The target was bis(5'-nucleosyl)-tetraphosphatase [asymmetrical] from Cyanophyceae.

Target sequence: MLTDAAYGVIPILPLPPAQGSHLYLLIQHQKGHWAFPKGHKDEGESDLAAAQRELREETGLTDYQLLTLPGQPGPLTLQEAYTFIDPEGNAVAKTVTYYVALLPPQFPPPELQVQPEEVAAYRWCSYPEALEQISFEESRQLLRRCQAHLEQLWKLEKT

Starting antibody Fv, with VH and VL each numbered sequentially: VH: QVQLVQSGAEVKKPGSSVKVSCKASGYKIENYATSWVRQAPGQGLEYLGIILLKYNVVNYNEKFKGRVTITADKSTSTAYMELSSLRSEDTAVYYCARDVFRPVDPEDYTMVWGQGTMVTVSS VL: DVVMTQSPLSLPVTLGQPASISCRSSQSLVNIFGITWFYWFQQRPGQSPRRLIYEASNRDSGVPDRFSGSGSGTDFTLKISRVEAEDVGVYYCMQMLGDPATFGQGTKLEIK

Structure prediction before any mutation:
């Protein structure tokens, strides 16, 4: 079983009223599928540095805060994992670790400077739209977990 | 030049409905939030709701949920607010506004208001 | 609903003198991202409202620098360093953290 690891960011844009609305950023890869921005580490890179570099390279986004849950020592991470068969017939166990980025609230959303070699399109989506748009079920389940964390945080803000 | 022009004043009987229009010029209405606010005579401001047309998002003040409908038509560049089951306490000036929340560019951080539409509810 | 309480409700001021308006919210208006969802509006006689201040302390375009906003959490202040004749009107605070958005009662500024 071969292994492969990638690192990415779930970008979120809060909308007023702040406790009820936000948008997710999805990108369409040149191969046609829709996902959150991600990529592989460069030599000597930390997981977080790789995730942030891939976000910057693919979307141009640099102005954000990483989501941290109350009482946790560092940024929230969410992981998806799956297996596939590569073109050589090898079984590959892949993981993708995502951080969550909270953008400054604004409307209209920021215009992105996408990397055209890798990114064909982008879309700011509500939660239901993002569930429909994401191409893979593993990523859809990861999105559901991300949303659950946000809803929990909004409940705490009411206190 | 960014401008919002609302429909004219209306006199309505209790139990009826009113639909106020808000025509946007100088910008694409689908790209900005449109808020609705009212002001009863001699009273303060009261928020009704907001529409973000591009994302099919509408949020209503729960006080008016079930009686208020906020829509917009991209092809005519017009937002609408409809209030049903009118009561005498619904007598107010109704305003629409282009809302930007947190401005990003100098041209975008100016909130723009319609001139207001007086709705009088009397028997 | 988040309650916004203004004081004073009536503010007679001598032309050229400073004015100060307070607004208190029933809950903190700073969300977990550090954004303060608090705004000041002005309504001159017979006119539509106009936003003066966004996010507690930032002036909108075209708002004179004699207007300043300050405050944190639950307590906010609008100051006019030198009142001019065109400043006559009603001033409203507003919050957009809680759903629905809500306004204060208004403060009527008059020249005495």
């Amino acid at each position: 079983m071969l292994t492969d690891a990638a690192y990415g960011v779930i970008p979120i844009l809060p909308l007023p009223p702040a406790q009820g609305s936000h948008l997710y950023l999805l990108i369409q890869h040149q191969k046609g599928h829709w996902a959150f921005p991600k990529g592989h580490k460069d030599e000597g890179e930390s997981d977080l540095a790789a995730a942030q570099r891939e976000l910057r390279e693919e979307t141009g986004l640099t102005d954000y805060q990483l989501l941290t849950l109350p009482g946790q020592p560092g940024p929230l991470t969410l992981q998806e994992a799956y297996t596939f068969i590569d073109p050589e017939g090898n079984a590959v166990a892949k993981t993708v670790t995502y951080y969550v980025a909270l953008l400054p609230p604004q409307f209209p959303p920021p215009e992105l400077q996408v990397q055209p070699e890798e990114v064909a399109a982008y879309r700011w989506c509500s939660y239901p739209e993002a569930l429909e748009q994401i191409s893979f079920e593993e990523s859809r389940q990861l999105l559901r977990r991300c949303q659950a964390h946000l809803e929990q945080l909004w409940k705490l803000e009411k206190t | 030049q960014v401008q919002l022009v609302q429909s004219g004043a209306e006199v309505k009987k209790p139990g009826s409905s009113v639909k106020v229009s808000c025509k946007a010029s100088g910008y694409k209405i689908e790209n900005y939030a449109t808020s609705w606010v009212r002001q009863a005579p001699g009273q303060g401001l009261e928020y009704l709701g907001i529409i973000l047309l591009k994302y099919n998002v509408v949020n209503y003040n729960e006080k008016f949920k079930g009686r208020v409908t906020i829509t917009a038509d991209k092809s005519t560049s017009t937002a609408y607010m409809e209030l049903s089951s009118l009561r005498s306490e619904d007598t107010a000036v109704y305003y629409c506004a282009r809302d930007v929340f947190r401005p990003v560019d100098p041209e975008d951080y100016t909130m723009v208001w319609g001139q207001g539409t007086m709705v009088t509810v009397s028997s | 609903d988040v309650v916004m309480t203004q004081s004073p409700l009536s503010l007679p001021v001598t032309l050229g003198q400073p004015a100060s308006i307070s607004c208190r919210s029933s809950q903190s208006l700073v969300n977990i991202f550090g954004i303060t969802w608090f705004y000041w509006f002005q309504q001159r006689p017979g006119q539509s409202p106009r936003r003066l201040i966004y996010e507690a302390s930032n002036r909108d375009s075209g708002v004179p620098d004699r207007f300043s906003g300050s405050g944190s959490g639950t307590d906010f202040t609008l100051k006019i360093s030198r009142v001019e004749a065109e400043d006559v009107g009603v001033y409203y605070c507003m919050q957009m953290l809680g759903d629905p958005a809500t306004f204060g009662q208004g403060t009527k500024l008059e020249i005495k």

All structures and outcomes here came from computational prediction, and none was measured in an experiment.

## Mutant 1: VH Y55E and VL I35R

VH Y55 in CDR-H2 lay against target L23, F107, P109 and W124, while VL I35 in CDR-L1 touched target P105. In predicted binding, this mutant underperformed the parent sequence, the best design so far. Neither new residue could be placed reliably. Charges may have suited these nonpolar surfaces poorly, but the two effects could not be separated.

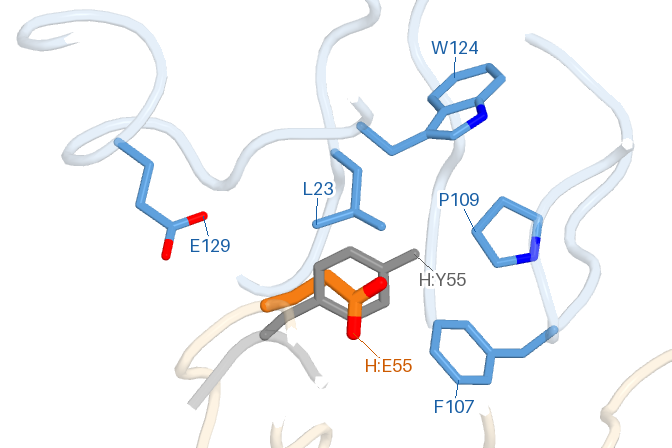
VH Y55E near target L23, F107, P109 and W124, with the old side chain gray, the new one orange and target residues blue. The close-ups each come from a single predicted structure, whose polar contacts are dashed; only those that persist from model to model count as bonds in the text.

## Mutant 2: VH A33F and VH V100I

VH A33 in CDR-H1 and VH V100 in CDR-H3 only grazed target F107. Predicted binding surpassed that of the parent sequence, and both substitutions were carried forward. VH F33 packed against target L15, P16 and F107, whereas VH I100 remained marginal. The ring plausibly filled hydrophobic space that alanine had left open, although neither substitution was tested alone.

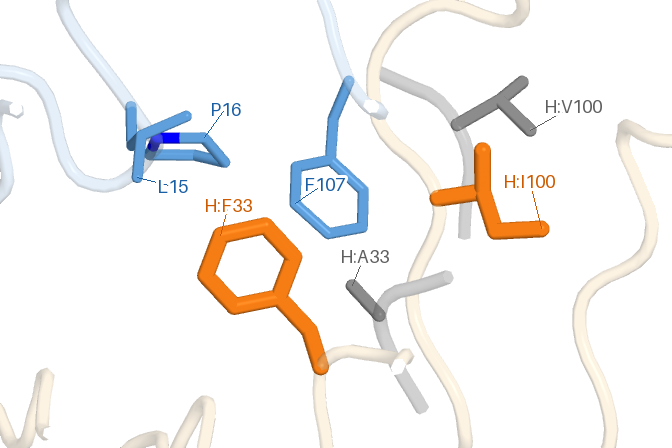
VH A33F and VH V100I beside target L15, P16 and F107.

## Mutant 3: VH Y55W and VL W37T

VH Y55 contacted target L23, F107 and W124, and VL W37 in CDR-L1 rested on target P16 and P105. This sequence was predicted to bind far more loosely. Both replacements had uncertain positions. Crowding from the larger VH ring or loss of VL packing on the prolines could have been responsible.

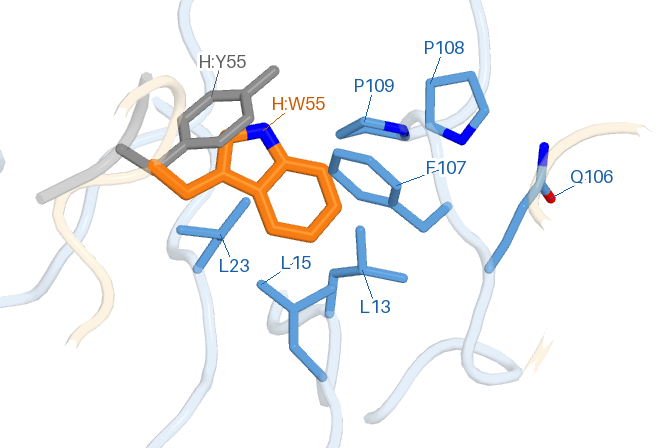
VH Y55W laid onto the parent sequence's pose, near target L23, F107 and P109.

## Mutant 4: VL F33P and VL D99E

VL F33 in CDR-L1 covered target Y64, Q65 and L102 through P105, while VL D99 in CDR-L3 brushed target P17 and K158. On this prediction, the pair made little difference to binding and was not kept. VL P33 formed a backbone hydrogen bond with target Q65, and VL E99 touched target A18. New contacts elsewhere, including VH R102 against target P105, may have offset the lost ring.

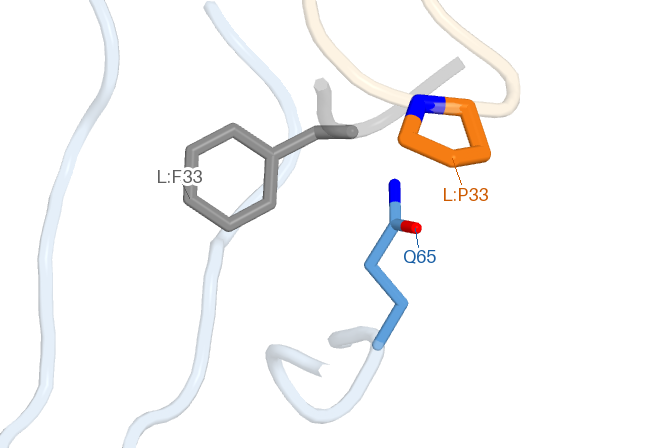
VL F33P beside target Q65, with the old binder laid onto the new pose.

## Mutant 5: VL L97I

VL L97 in CDR-L3 made only glancing contact with target A18. The mutant roughly matched the parent sequence in predicted binding and was set aside. Isoleucine just reached target P17, suggesting that neither isomer buried much surface.

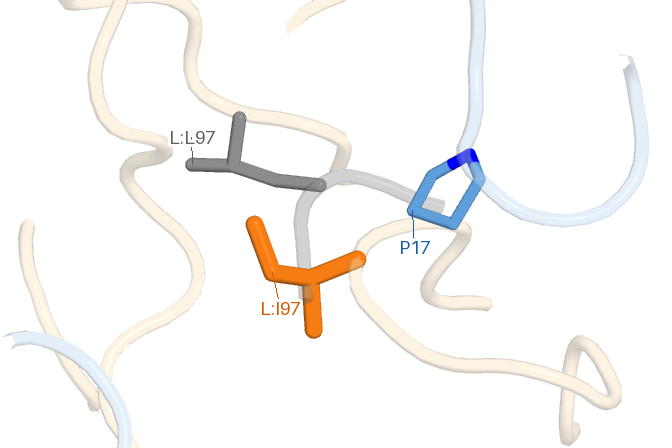
VL L97I beside target P17.

## Mutant 6: VH F33D and VL W37M

VH F33 packed against target L15, P16 and F107, and VL W37 against target P16 and P105. Computed binding trailed far behind that of the parent sequence. Neither replacement had a dependable pose. Losing aromatic surfaces around target P16 was a likely cause, though each substitution's share was unknown.

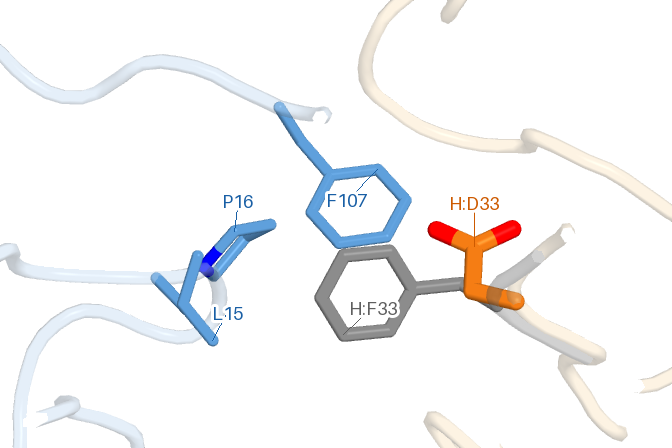
VH F33D laid onto the parent sequence's pose, with target L15, P16 and F107.

## Mutant 7: VL I32D

VL I32 in CDR-L1 made a backbone hydrogen bond to target Q65. The sequence containing aspartate was predicted to bind about as tightly and was not retained. The bond survived, although VL I35 lost contact with target P105. A backbone interaction can tolerate very different side chains, which may explain the result.

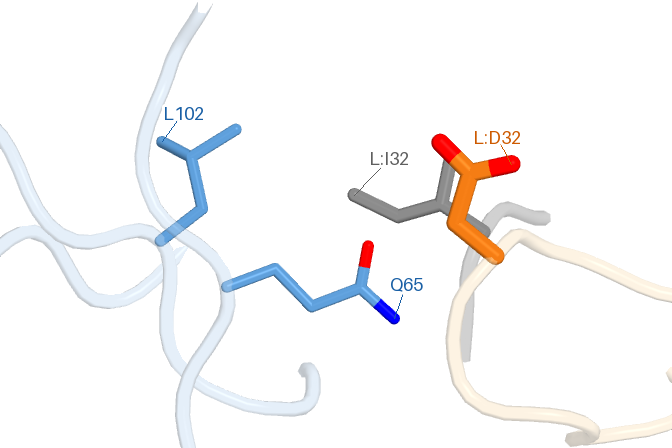
VL I32D with target Q65 and L102.

## Mutant 8: VH Y55Q and VL W37M

VH Y55 sat against target L23, F107 and W124, and VL W37 against target P16 and P105. On this prediction, the substitutions made binding far weaker. Their placement was uncertain. Flexible side chains probably replaced broad rings poorly, but the loss could not be assigned to either position.

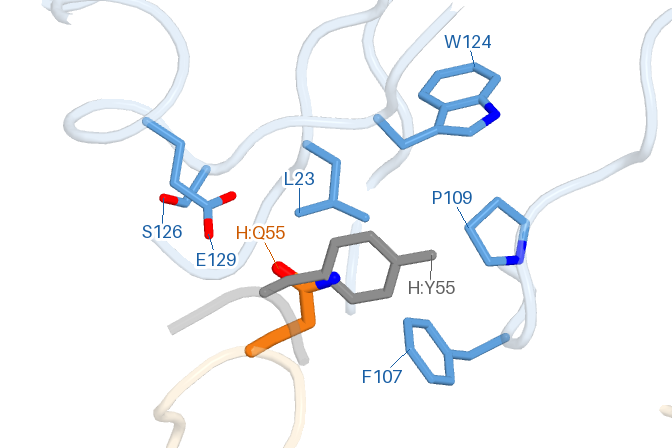
VH Y55Q near target L23, F107, P109 and W124.

## Mutant 9: VH V57D

VH V57 in CDR-H2 touched target S21. In predicted binding, the mutant stood about level with the parent sequence, which stayed unchanged. Aspartate hydrogen-bonded to target S21 and the pose shifted, with VL F33 losing target Q65, L103 and P104. Polar gains may have balanced packing losses.

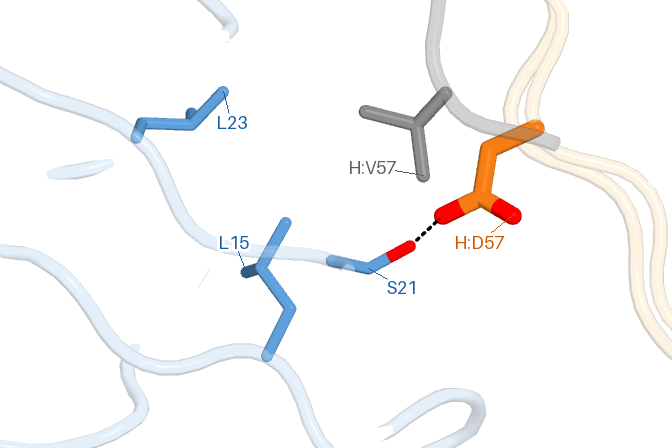
VH V57D with target L15, S21 and L23.

## Mutant 10: VH V104K

VH V104 in CDR-H3 lay against target Q106 and P108. Modelled binding surpassed that of the parent sequence, so the substitution was carried forward. Lysine made no stable target contact, but VH R102 gained packing on target P105, and VL D99 on target K158. The benefit therefore seemed indirect, perhaps through the way the loop settled.

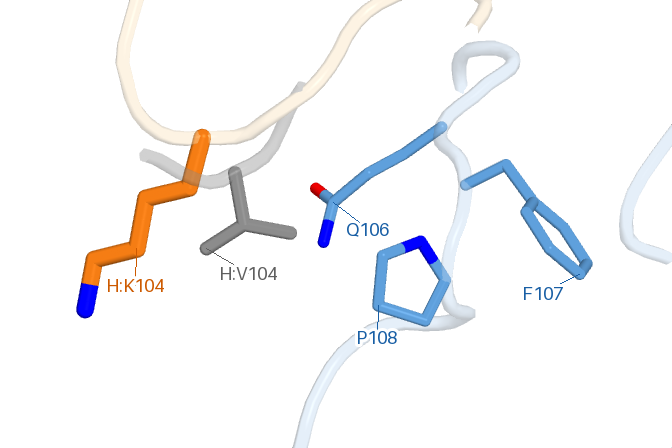
VH V104K near target Q106, F107 and P108.

## Mutant 11: VL D99E

VL D99 now rested against target K158. The sequence containing glutamate was predicted to bind more loosely. The longer side chain kept that contact and added a salt bridge to the same lysine, so the contacts did not explain the decline. An added charge pair was no guarantee of improvement.

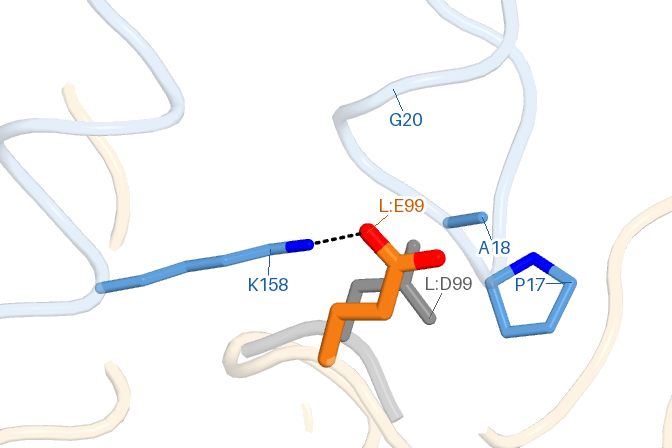
VL D99E with target P17, A18, G20 and K158.

## Mutant 12: VL I35R

VL I35, which touched target P105, was this time replaced alone. On this prediction, arginine made binding far weaker. It still reached target P105, but nearby VL F33 lost target Q65, L103 and P104. The long, charged side chain may have disturbed the seating of CDR-L1, consistent with mutant 1.

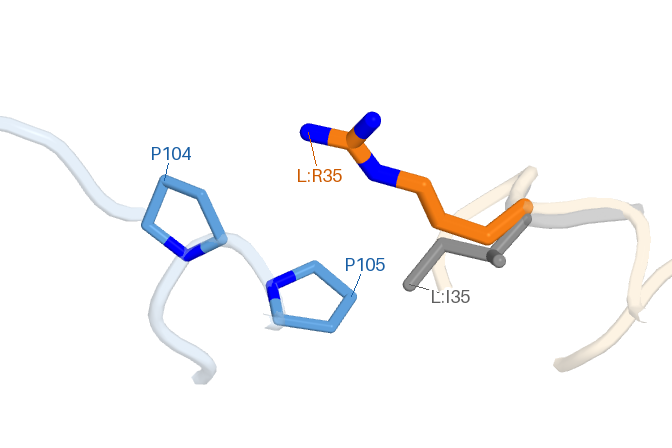
VL I35R beside target P104 and P105, with the old binder laid onto the new pose.

## Mutant 13: VL D99V

This substitution removed the charge of VL D99, which contacted target K158. The mutant underperformed the parent sequence in predicted binding. Valine touched target P17 instead, and VL F33 lost part of its packing. Together with mutant 11, this suggested that both size and polarity mattered here in this background.

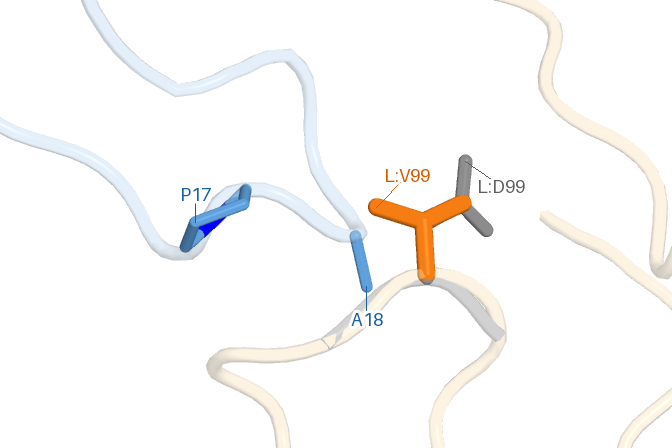
VL D99V near target P17 and A18, with the old binder laid onto the new pose.

## Mutant 14: VH L52F

VH L52 in CDR-H2 packed against target F107. Predicted binding resembled that of the parent sequence, and leucine stayed. Phenylalanine found no consistent contact, and VH R102 lost its hydrogen bond to the target P105 backbone. New packing of VL D99 on target P17 may have partly compensated.

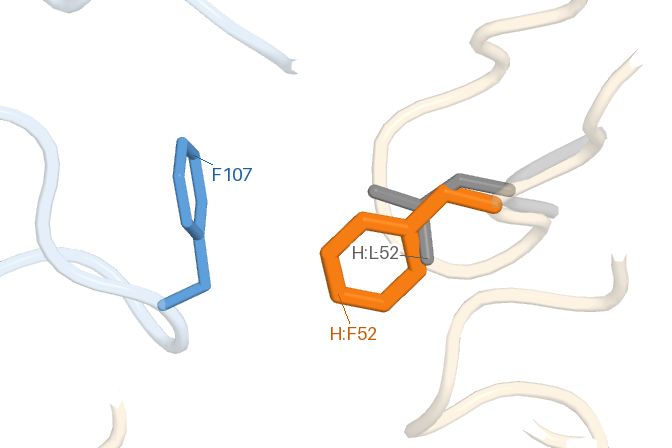
VH L52F beside target F107.

## Mutant 15: VH N56H

VH N56 in CDR-H2 touched and hydrogen-bonded to target E129. The sequence containing histidine was predicted to bind with similar tightness and was not adopted. Histidine preserved both interactions, probably because it too can donate a hydrogen bond to a carboxylate.

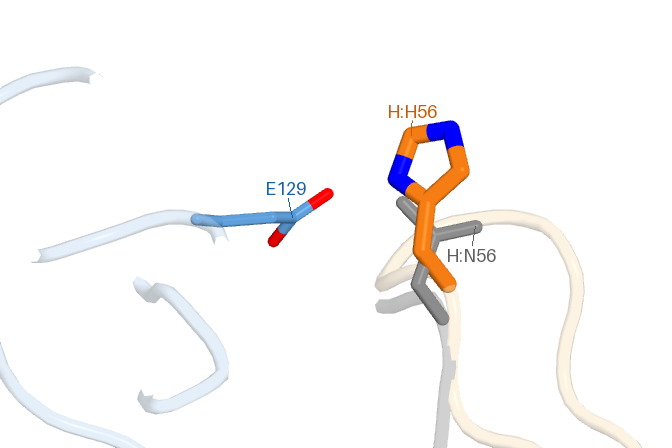
VH N56H beside target E129.

## Mutant 16: VL G98H

VL G98 in CDR-L3 only skimmed target A18. On this prediction, histidine made binding far stronger, and it was kept. It lightly touched target P17, Q19 and E157. Elsewhere, VH F33, VH L52 and VH V57 gained packing on target P16, L15 and S126, respectively, while VL W37 lost target P16. Histidine's own contacts hardly explained so large a gain, but replacing flexible glycine may have steadied the loop.

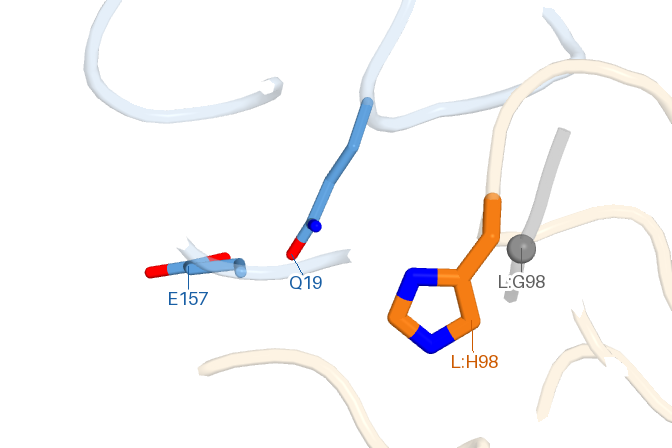
VL G98H with target Q19 and E157.

## What the predictions favored

Mutant 16 was the best design overall, with predicted binding far stronger than that of the starting Fv. It carried VH A33F, VH V100I, VH V104K and VL G98H.

Final sequence: VH: QVQLVQSGAEVKKPGSSVKVSCKASGYKIENYFTSWVRQAPGQGLEYLGIILLKYNVVNYNEKFKGRVTITADKSTSTAYMELSSLRSEDTAVYYCARDIFRPKDPEDYTMVWGQGTMVTVSS VL: DVVMTQSPLSLPVTLGQPASISCRSSQSLVNIFGITWFYWFQQRPGQSPRRLIYEASNRDSGVPDRFSGSGSGTDFTLKISRVEAEDVGVYYCMQMLHDPATFGQGTKLEIK

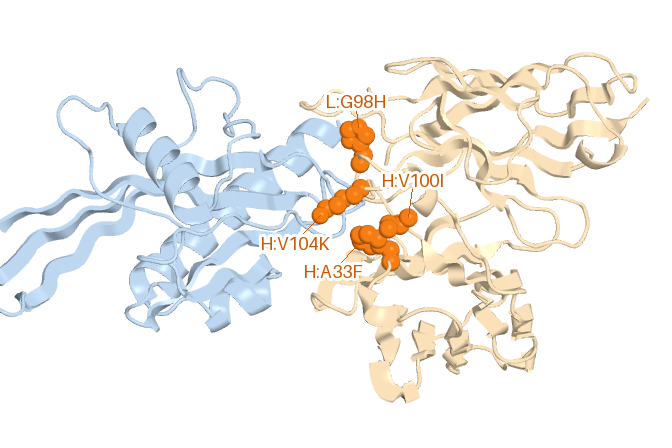
The final complex, with the target pale blue, the binder pale orange and side chains that differ from the start as orange spheres.

The predictions favored aromatic and hydrophobic side chains against the target's proline-rich loops. VH F33, VH L52 and VH Y55 surrounded target F107, while VL F33, VL I35 and VL W37 gathered on target P105. Polar support came from a hydrogen-bond donor at VH 56 facing target E129, from VH R102 bonding to the backbone of target P105 and F107, and from CDR-L3 backbone bonds to target A18 and Q19. The predictions also preferred lysine to valine at VH 104, histidine to glycine at VL 98 and, once VH K104 was present, aspartate at VL 99.

The changes to avoid were arginine at VL 35 and, on the evidence of paired substitutions only, replacement of VH F33, VH Y55 or VL W37. The substitutions tried at VH 52, 56 and 57 and at VL 32, 33 and 97 were tolerated but brought no clear predicted gain.